The target is a DUF424 domain-containing protein.

Target sequence: MWSLRCQTSNKTYLGNFMEVHIKIYETPGDVLIAVCDEDILGKKFFFNDVIFEVKESFYKGERKNLEEIKPILERATILNLVGVETVKKCIEWGFIKKNNVIKVGKTVHARRRNRLFLLIKT

Starting minibinder sequence: MIKKKLKYFKKLIKILEESDNAIELEESLNFFWLVYKPEIKDDMKEIVKLLSKDEKKILKNLTLSSGGKEFKKFKKVFIKAIKKYIKELEKKQ

Here is the predicted structure of the unmutated complex.
């Protein structure tokens, strides 16, 4: 257990030097913020007989240290999150609940407010 | 306007056709929805009304964890309903 934390310690011991991509989509009624761990941008993950891609067109944004984004995320009305480190921090900060997390191969996806189901289930 | 709504629903069909899973679709529709939602909210209610009881169940049962088979069934049902609605809008034009 401790050795796994030490193996990722460059990110942890250096004050959470983990970088993320953060992209903000603003409209008059909503602020959508998409965040992914820097190291998984553009990667594909297999789960439930489908492939999920962390698409650059949706997730590629400004690079920021993960610890710096908390005040930015407070403005979101919609969150789309991909990556173990991003999702872990957002749970710790209270932006999402653990039961909103989906395992997607070796990574995780979480969201706050699912527009697809709101559109269909009305 | 009807012309603007037809453009929106044709774009929605294209997004549905190009998506291979529920997470991908949800992400694409967030982008689409941010631009078009106010214009199509009532139309979406009418589209759902075109569905049979069984078809409504297929749409309502989709989750972000749904597999490829369930997602393909959802796409077929949803696209069919949207196309039927487009045909109704075109008659009013």
């Amino acid at each position: 257990m401790w050795s796994l934390r030490c193996q990722t310690s460059n990110k942890t011991y250096l004050g959470n030097f983990m970088e993320v991509h953060i992209k903000i989509y603003e409209t008059p009624g909503d602020v959508l913020i998409a965040v992914c761990d820097e190291d998984i941008l553009g990667k594909k993950f297999f789960f439930n007989d489908v492939i999920f891609e962390v698409k650059e067109s949706f997730y590629k944004g400004e690079r920021k240290n993960l610890e710096e984004i908390k005040p930015i995320l407070e403005r979101a009305t919609i969150l789309n999150l991909v990556g173990v480190e991003t999702v872990k921090k957002c749970i710790e900060w209270g932006f999402i609940k653990k039961n909103n997390v989906i395992k997607v191969g070796k990574t995780v996806h979480a969201r706050r407010r699912n527009r697809l189901f709101l559109l269909i289930k009305t | 306007m009807i012309k603007k709504k037809l453009k929106y629903f044709k774009k929605l069909i294209k997004i549905l056709e190009e998506s291979d899973n529920a997470i991908e679709l949800e992400e694409s529709l967030n982008f689409f929805w941010l631009v078009y939602k106010p214009e199509i909210k009532d139309d979406m209610k009418e589209i759902v009304k075109l569905l049979s009881k069984d078809e409504k169940k297929i749409l309502k049962n989709l989750t972000l964890s749904s597999g490829g088979k369930e997602f393909k069934k959802f796409k077929k049902v949803f696209i069919k309903a949207i196309k039927k609605y487009i045909k109704e809008l075109e008659k009013k034009q």

Every structure and outcome here is computed by a prediction model rather than measured, so real binding may differ.

## Variant 1: F31I

Q: The binder's Phe31, in helix 2, rests against the target's Tyr25. True or false: relative to the starting design, F31I is predicted to favor binding.

A: True. Ile31 keeps Tyr25 and also reaches the target's Phe58, so a compact, branched side chain seems to fit these aromatic rings better. This variant becomes the baseline, the design that further edits build on.

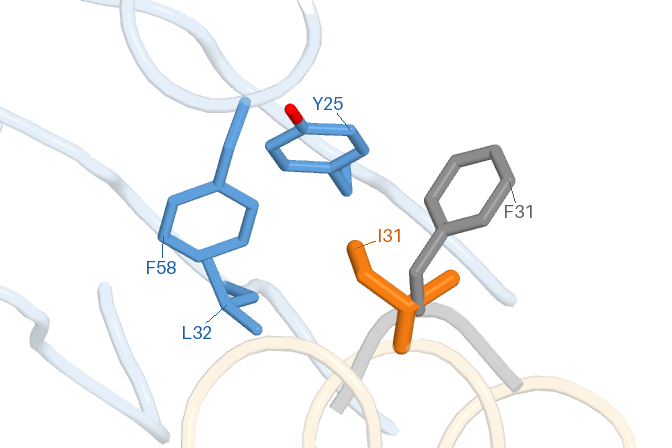
F31I with the target's Tyr25, Leu32 and Phe58; the old side chain is gray, the new one orange and the target blue. Dashes in these pictures mark polar contacts in a single prediction; a bond that most other predictions lack is treated as absent in the text.

## Variant 2: K37R+K60V+F74E

Q: The binder's loop residue Lys37 forms a salt bridge with the target's Asp30, close to the like-charged Arg115. Binder Lys60 and Phe74 graze target Lys121 and Phe117, respectively. Would K37R+K60V+F74E make the binder better?

A: Probably not; it looks worse. Arg37 loses the salt bridge, Val60 adds nothing, and Glu74 makes no lasting contact. Packing on the target's Ile120 also thins, so the cost may be shared.

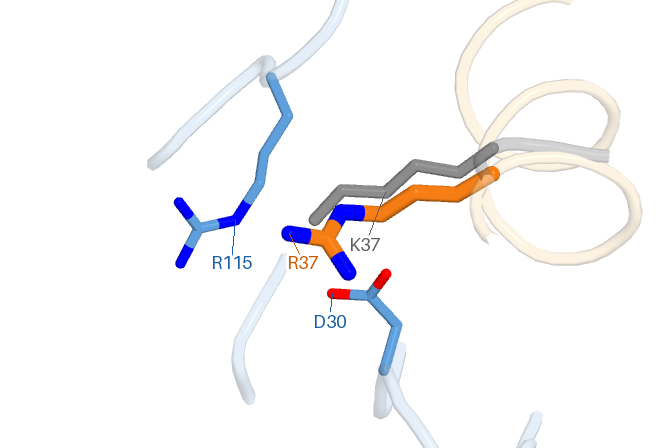
K37R beside the target's Asp30 and Arg115.

## Variant 3: N21R+K60E+G67Q

Q: The binder's loop residue Asn21 touches the target's Val50 and hydrogen-bonds to its Ile51 backbone. Binder Lys60 brushes target Lys121, and binder Gly67 skims target residues 48–50. Is N21R+K60E+G67Q predicted to bind worse?

A: Yes, much worse. The model cannot place the binder reliably, leaving no new contacts to interpret. Larger side chains at 21 and 67 might crowd the target, but no edit can be singled out.

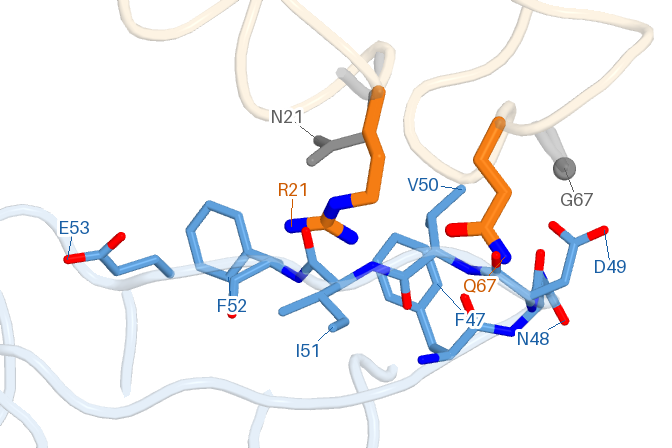
N21R and G67Q, laid onto the baseline's pose, beside target residues Phe47 to Glu53.

## Variant 4: E26A

Q: The binder's Glu26, in helix 2, lies against the target's Arg111 and Asn114 and forms a salt bridge with the arginine. Does E26A reduce predicted affinity?

A: Yes, it does. Ala26 retains only a backbone hydrogen bond to Asn114. Losing the side-chain packing and leaving Arg111 without its acidic partner probably explains the drop.

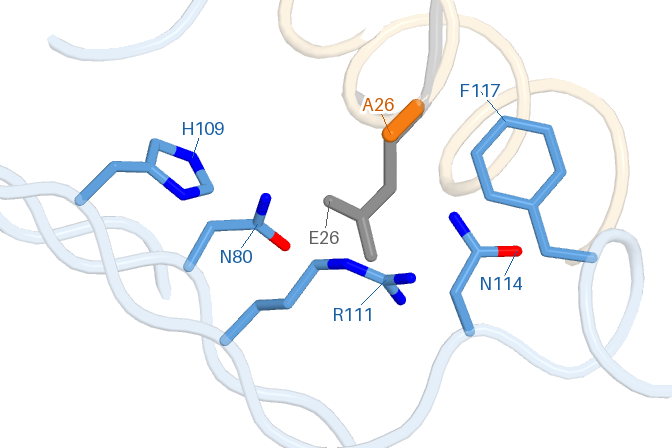
E26A near the target's Arg111 and Asn114.

## Variant 5: N21Q

Q: The binder's Asn21 contacts the target's Val50 and bonds to its Ile51 backbone. True or false: relative to the baseline, N21Q is expected to favor binding.

A: False; it is expected to disfavor binding strongly. Gln21 touches Val50 and the target's Phe52, but the hydrogen bond disappears. One extra methylene apparently carries the same amide group out of position.

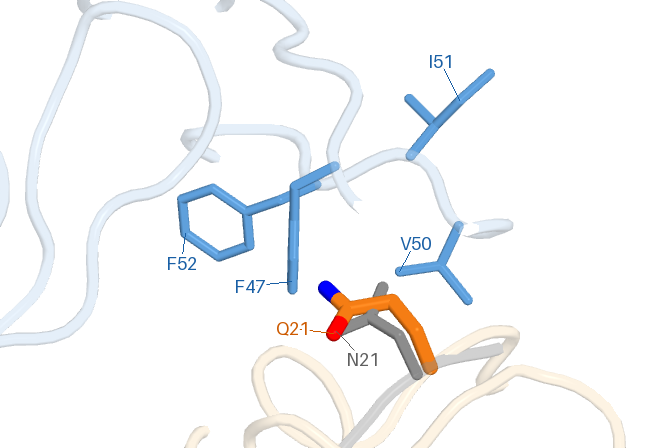
N21Q with the target's Val50, Ile51 and Phe52.

## Variant 6: E26K+I31V+L59M

Q: Binder Glu26 pairs with target Arg111, binder Ile31 touches target Tyr25 and Phe58, and binder Leu59, in helix 4, meets target Ile120. Would E26K+I31V+L59M improve the binder?

A: Probably not; it looks worse, and the binder shifts on the target. Lys26 hydrogen-bonds to target Asn80 but puts a positive charge beside Arg111, a plausible penalty. Val31 keeps both aromatic partners, while Met59 trades Ile120 for the target's Phe117.

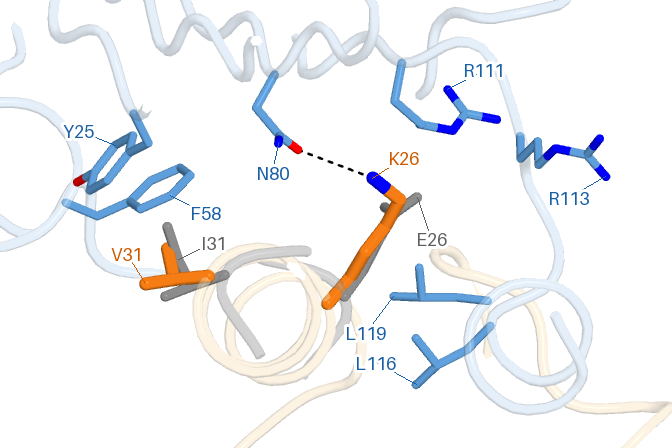
E26K and I31V with the target's Tyr25, Phe58, Asn80 and Arg111.

## Variant 7: I31V

Q: The binder's Ile31 sits against the target's Tyr25 and Phe58. Is I31V alone predicted to bind worse?

A: No, about equally. Val31 reaches both rings, so either branched residue seems sufficient. That points to the other two edits for the previous variant's decline. The baseline keeps isoleucine.

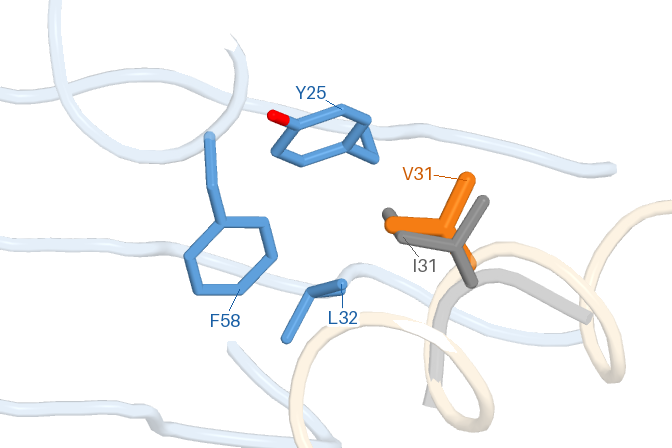
I31V with the target's Tyr25, Leu32 and Phe58.

## Variant 8: L29K+N30S+L34E

Q: In binder helix 2, Leu29 touches target Leu116, Asn30 hydrogen-bonds to target Asn80 and Asn114, and Leu34 covers target Tyr25, Asp30 and Leu32. Does L29K+N30S+L34E lower predicted affinity?

A: Yes, sharply, and no dependable binding position emerges. Likely contributors are the charges replacing two hydrophobic contacts, including a glutamate near the target's acidic Asp30, and serine's shorter reach.

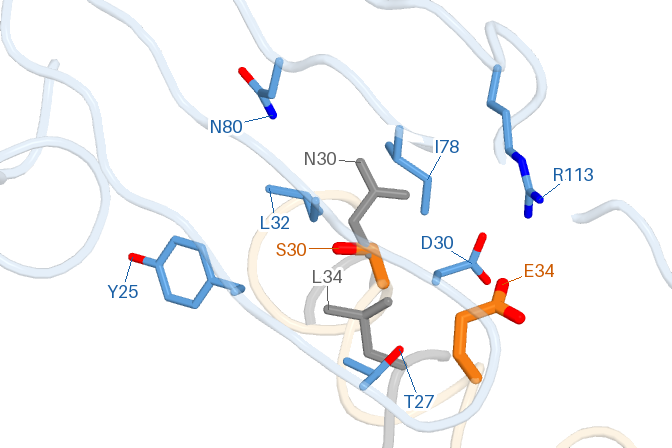
L34E and N30S near the target's Tyr25, Asp30, Leu32 and Asn80.

## Variant 9: E24M+E26M+L62G

Q: Binder Glu24 and Glu26 form salt bridges with target Lys55 and Arg111, respectively. The binder's loop residue Leu62 touches target Phe117. True or false: E24M+E26M+L62G is predicted to favor binding over the baseline.

A: False; predicted binding falls steeply. Met24 only grazes Lys55, Met26 settles against target Asn114 and Phe117, and Gly62 loses contact. Methionine's packing apparently cannot offset the combined loss of both salt bridges and the leucine.

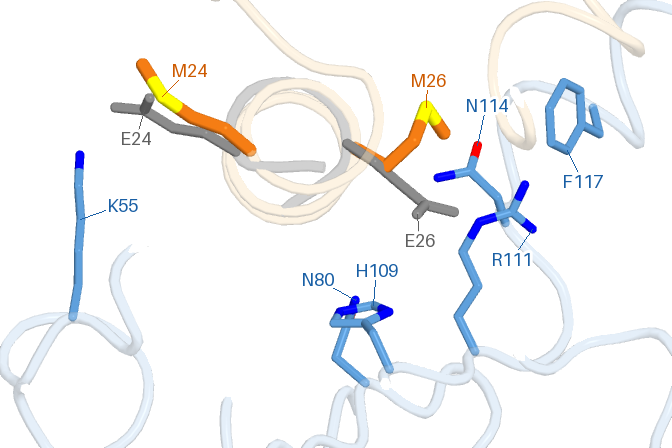
E26M and E24M with the target's Lys55, Arg111, Asn114 and Phe117.

## Variant 10: E27T+K60Y+F74M

Q: The binder's Glu27, in helix 2, lies against target Phe52, Phe58 and Tyr59, hydrogen-bonding to Tyr59 and His109. Binder Lys60 and Phe74 lightly touch target Lys121 and Phe117. Would E27T+K60Y+F74M make a better binder?

A: Probably not; it looks far worse. Tyr60 and Met74 lean more firmly on those partners, but Thr27 keeps only Phe58 and bonds to target Asn80 instead. Threonine may be too short to reach glutamate's hydrogen-bond partners.

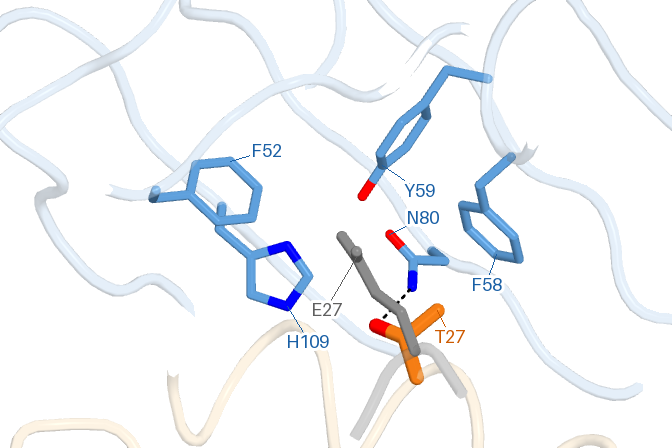
E27T with the target's Phe58, Tyr59, Asn80 and His109.

## Variant 11: E27I

Q: The binder's Glu27 combines aromatic packing with hydrogen bonds to the target's Tyr59 and His109. Is E27I expected to bind worse?

A: Yes, far worse. Ile27 still touches target Phe52, Phe58 and Tyr59 but cannot make either bond, and binder Asn30 loses its own hydrogen bonds too. Despite its aromatic lining, this site seems to need the carboxylate.

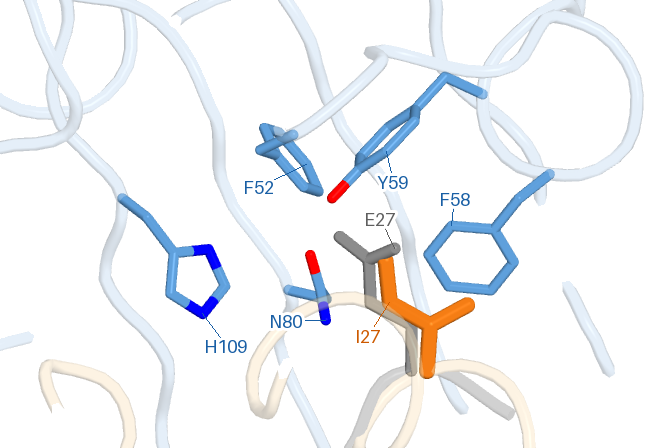
E27I among the target's Phe52, Phe58, Tyr59 and His109.

## Variant 12: E27I+K37Q+K60Y

Q: Binder Glu27 bonds to target Tyr59 and His109, binder Lys37 pairs with target Asp30, and binder Lys60 brushes target Lys121. Does E27I+K37Q+K60Y reduce modelled affinity?

A: Yes, greatly. Tyr60 rests on target Ile120 and Lys121, but Gln37 gives up the salt bridge and Ile27 again lacks the hydrogen bonds. E27I alone was costly enough to account for a large drop.

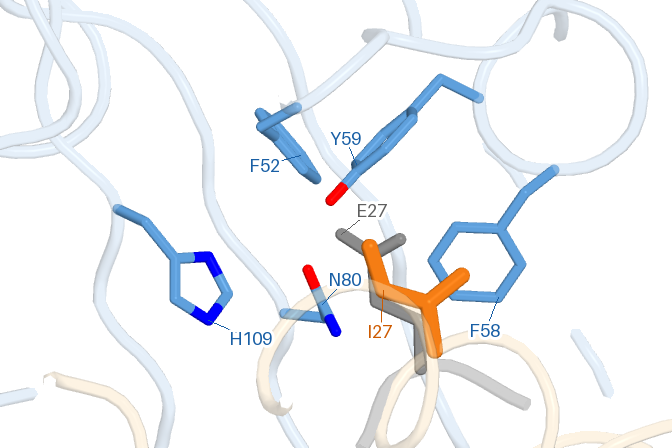
E27I beside the target's Phe52, Phe58, Tyr59 and His109.

## Variant 13: E26Q+L64W+F78M

Q: Binder Glu26 pairs with target Arg111, the binder's loop residue Leu64 touches target Ile102 and Arg111, and binder Phe78, in helix 5, meets target Ile120. True or false: E26Q+L64W+F78M is predicted to favor binding.

A: False; predicted binding is about unchanged. Gln26 loses the salt bridge, Trp64 extends onto target Asn114 and Leu116, and Met78 moves to target Leu119. Added packing may balance the lost charge pair. The baseline stays.

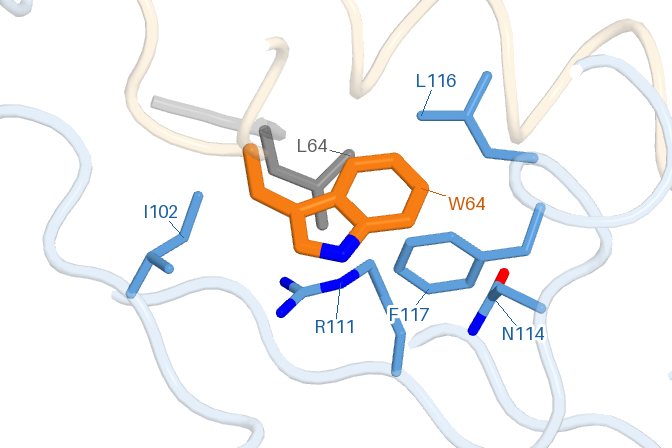
L64W with the target's Ile102, Arg111, Asn114 and Leu116.

## Variant 14: E27Y+L64Q+F78I

Q: Binder Glu27 bonds to target Tyr59 and His109, binder Leu64 touches target Ile102 and Arg111, and binder Phe78 contacts target Ile120. Would E27Y+L64Q+F78I improve the binder?

A: Probably not; it looks much worse. Gln64 gains hydrogen bonds to His109 and Arg111, but Ile78 loses its contact, and Tyr27 lies against target Lys55 and Phe58 without glutamate's bonds. Position 27 is again the main suspect.

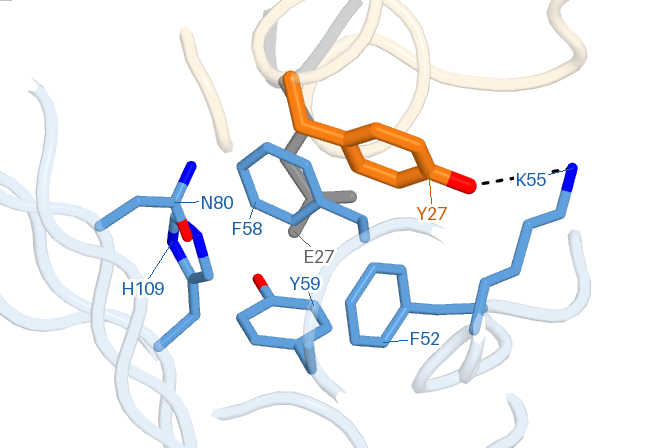
E27Y with the target's Lys55, Phe58, Tyr59 and His109.

## Variant 15: N30D

Q: The binder's Asn30 touches target Leu32 and Ile78 and hydrogen-bonds to target Asn80 and Asn114. Is N30D predicted to bind worse?

A: No, better. The binder's new Asp30 keeps the Asn80 bond and forms a salt bridge with target Arg111. Adding charge with almost no change in shape seems to outweigh the lost packing and Asn114 bond. This becomes the baseline.

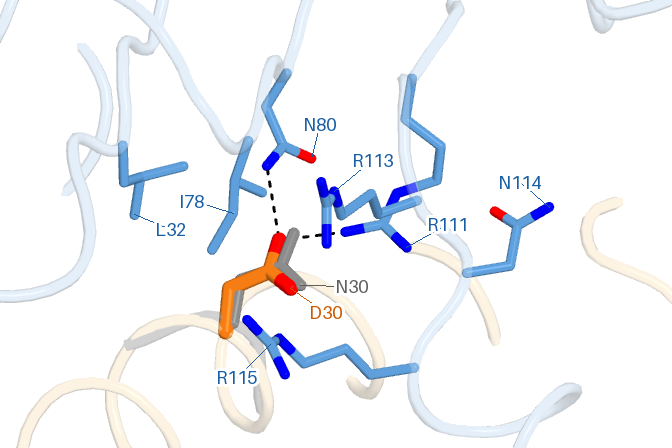
N30D with the target's Asn80, Arg111 and Asn114.

## Variant 16: E26S+Y36F+V48K

Q: Binder Glu26 still pairs with target Arg111. Binder Tyr36 has no lasting target contact, and binder Val48, in helix 3, grazes target Ile120. Does E26S+Y36F+V48K reduce predicted affinity?

A: No, it raises it. Ser26 makes only glancing contacts, Phe36 stays off the interface, and the longer Lys48 lies against Ile120. With binder Asp30 now serving Arg111, Glu26 may be dispensable, though no edit is tested alone. All three join the baseline.

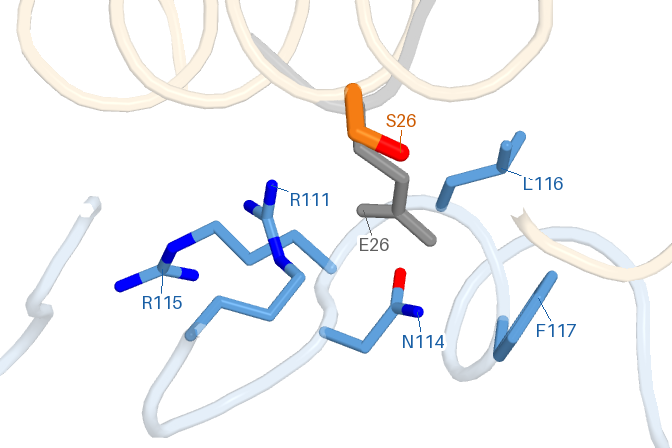
E26S near the target's Arg111, Asn114 and Leu116.

## Variant 17: F32L+W33Y+S65T

Q: In binder helix 2, Phe32 makes no steady contact, while Trp33 rests on target Arg115 and Leu119. The binder's loop residue Ser65 makes a backbone hydrogen bond to target Asn48. True or false: F32L+W33Y+S65T is predicted to favor binding.

A: True. Tyr33 hydrogen-bonds to target Asp30 and Arg115 and touches target Ile78. Thr65 keeps the backbone bond and adds packing on target Phe47 and Ile102, while binder Leu32 stays clear. Tyrosine's hydroxyl and threonine's methyl group could both help. All three edits are kept.

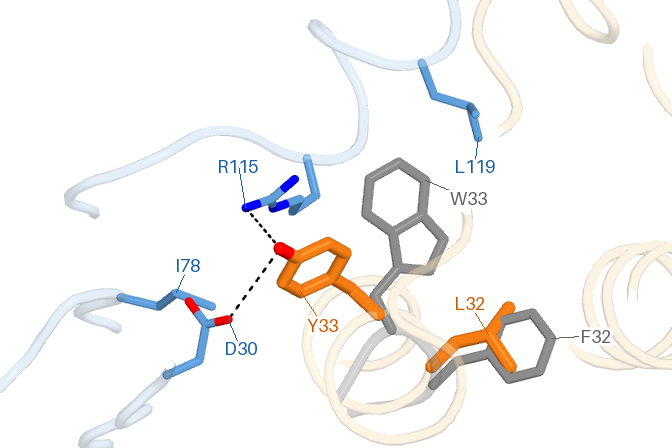
W33Y and F32L with the target's Asp30, Ile78, Arg115 and Leu119.

## What this target wants

The best design carries F31I+N30D+E26S+Y36F+V48K+F32L+W33Y+S65T. It has a confidently modelled interface and is predicted to bind far better than the starting design.

Final sequence: MIKKKLKYFKKLIKILEESDNAIELSESLDILYLVFKPEIKDDMKEIKKLLSKDEKKILKNLTLTSGGKEFKKFKKVFIKAIKKYIKELEKKQ

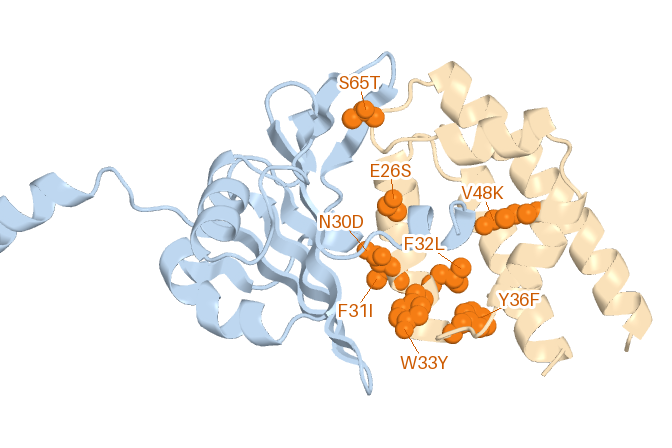
The final complex, with the target pale blue, the binder pale orange and the changed side chains as orange spheres.

The predictions favor precisely placed polar groups in and just before binder helix 2: Asn21 for the target's Ile51 backbone, Glu27 for its Tyr59, and Asp30 for its Asn80 and Arg111. With that aspartate present, position 26 can be a small serine. On evidence from combined edits, they also favor binder Glu24 opposite target Lys55, and binder Tyr33 and Lys37 around target Asp30.

Hydrophobic contacts surround these bonds. Binder position 31 suits isoleucine or valine against target Tyr25 and Phe58. The best design retains binder Ile23, Leu29 and Leu34, covers target Ile120 with binder Lys48, Leu59, Leu62, Phe74 and Phe78, and sets binder Thr65 against target Phe47 and Ile102.

The predictions argue most clearly against lengthening the binder's Asn21 or replacing its Glu27. More tentatively, they discourage leaving the target's Arg111 without an acidic partner, or placing charges at binder positions 29 and 34.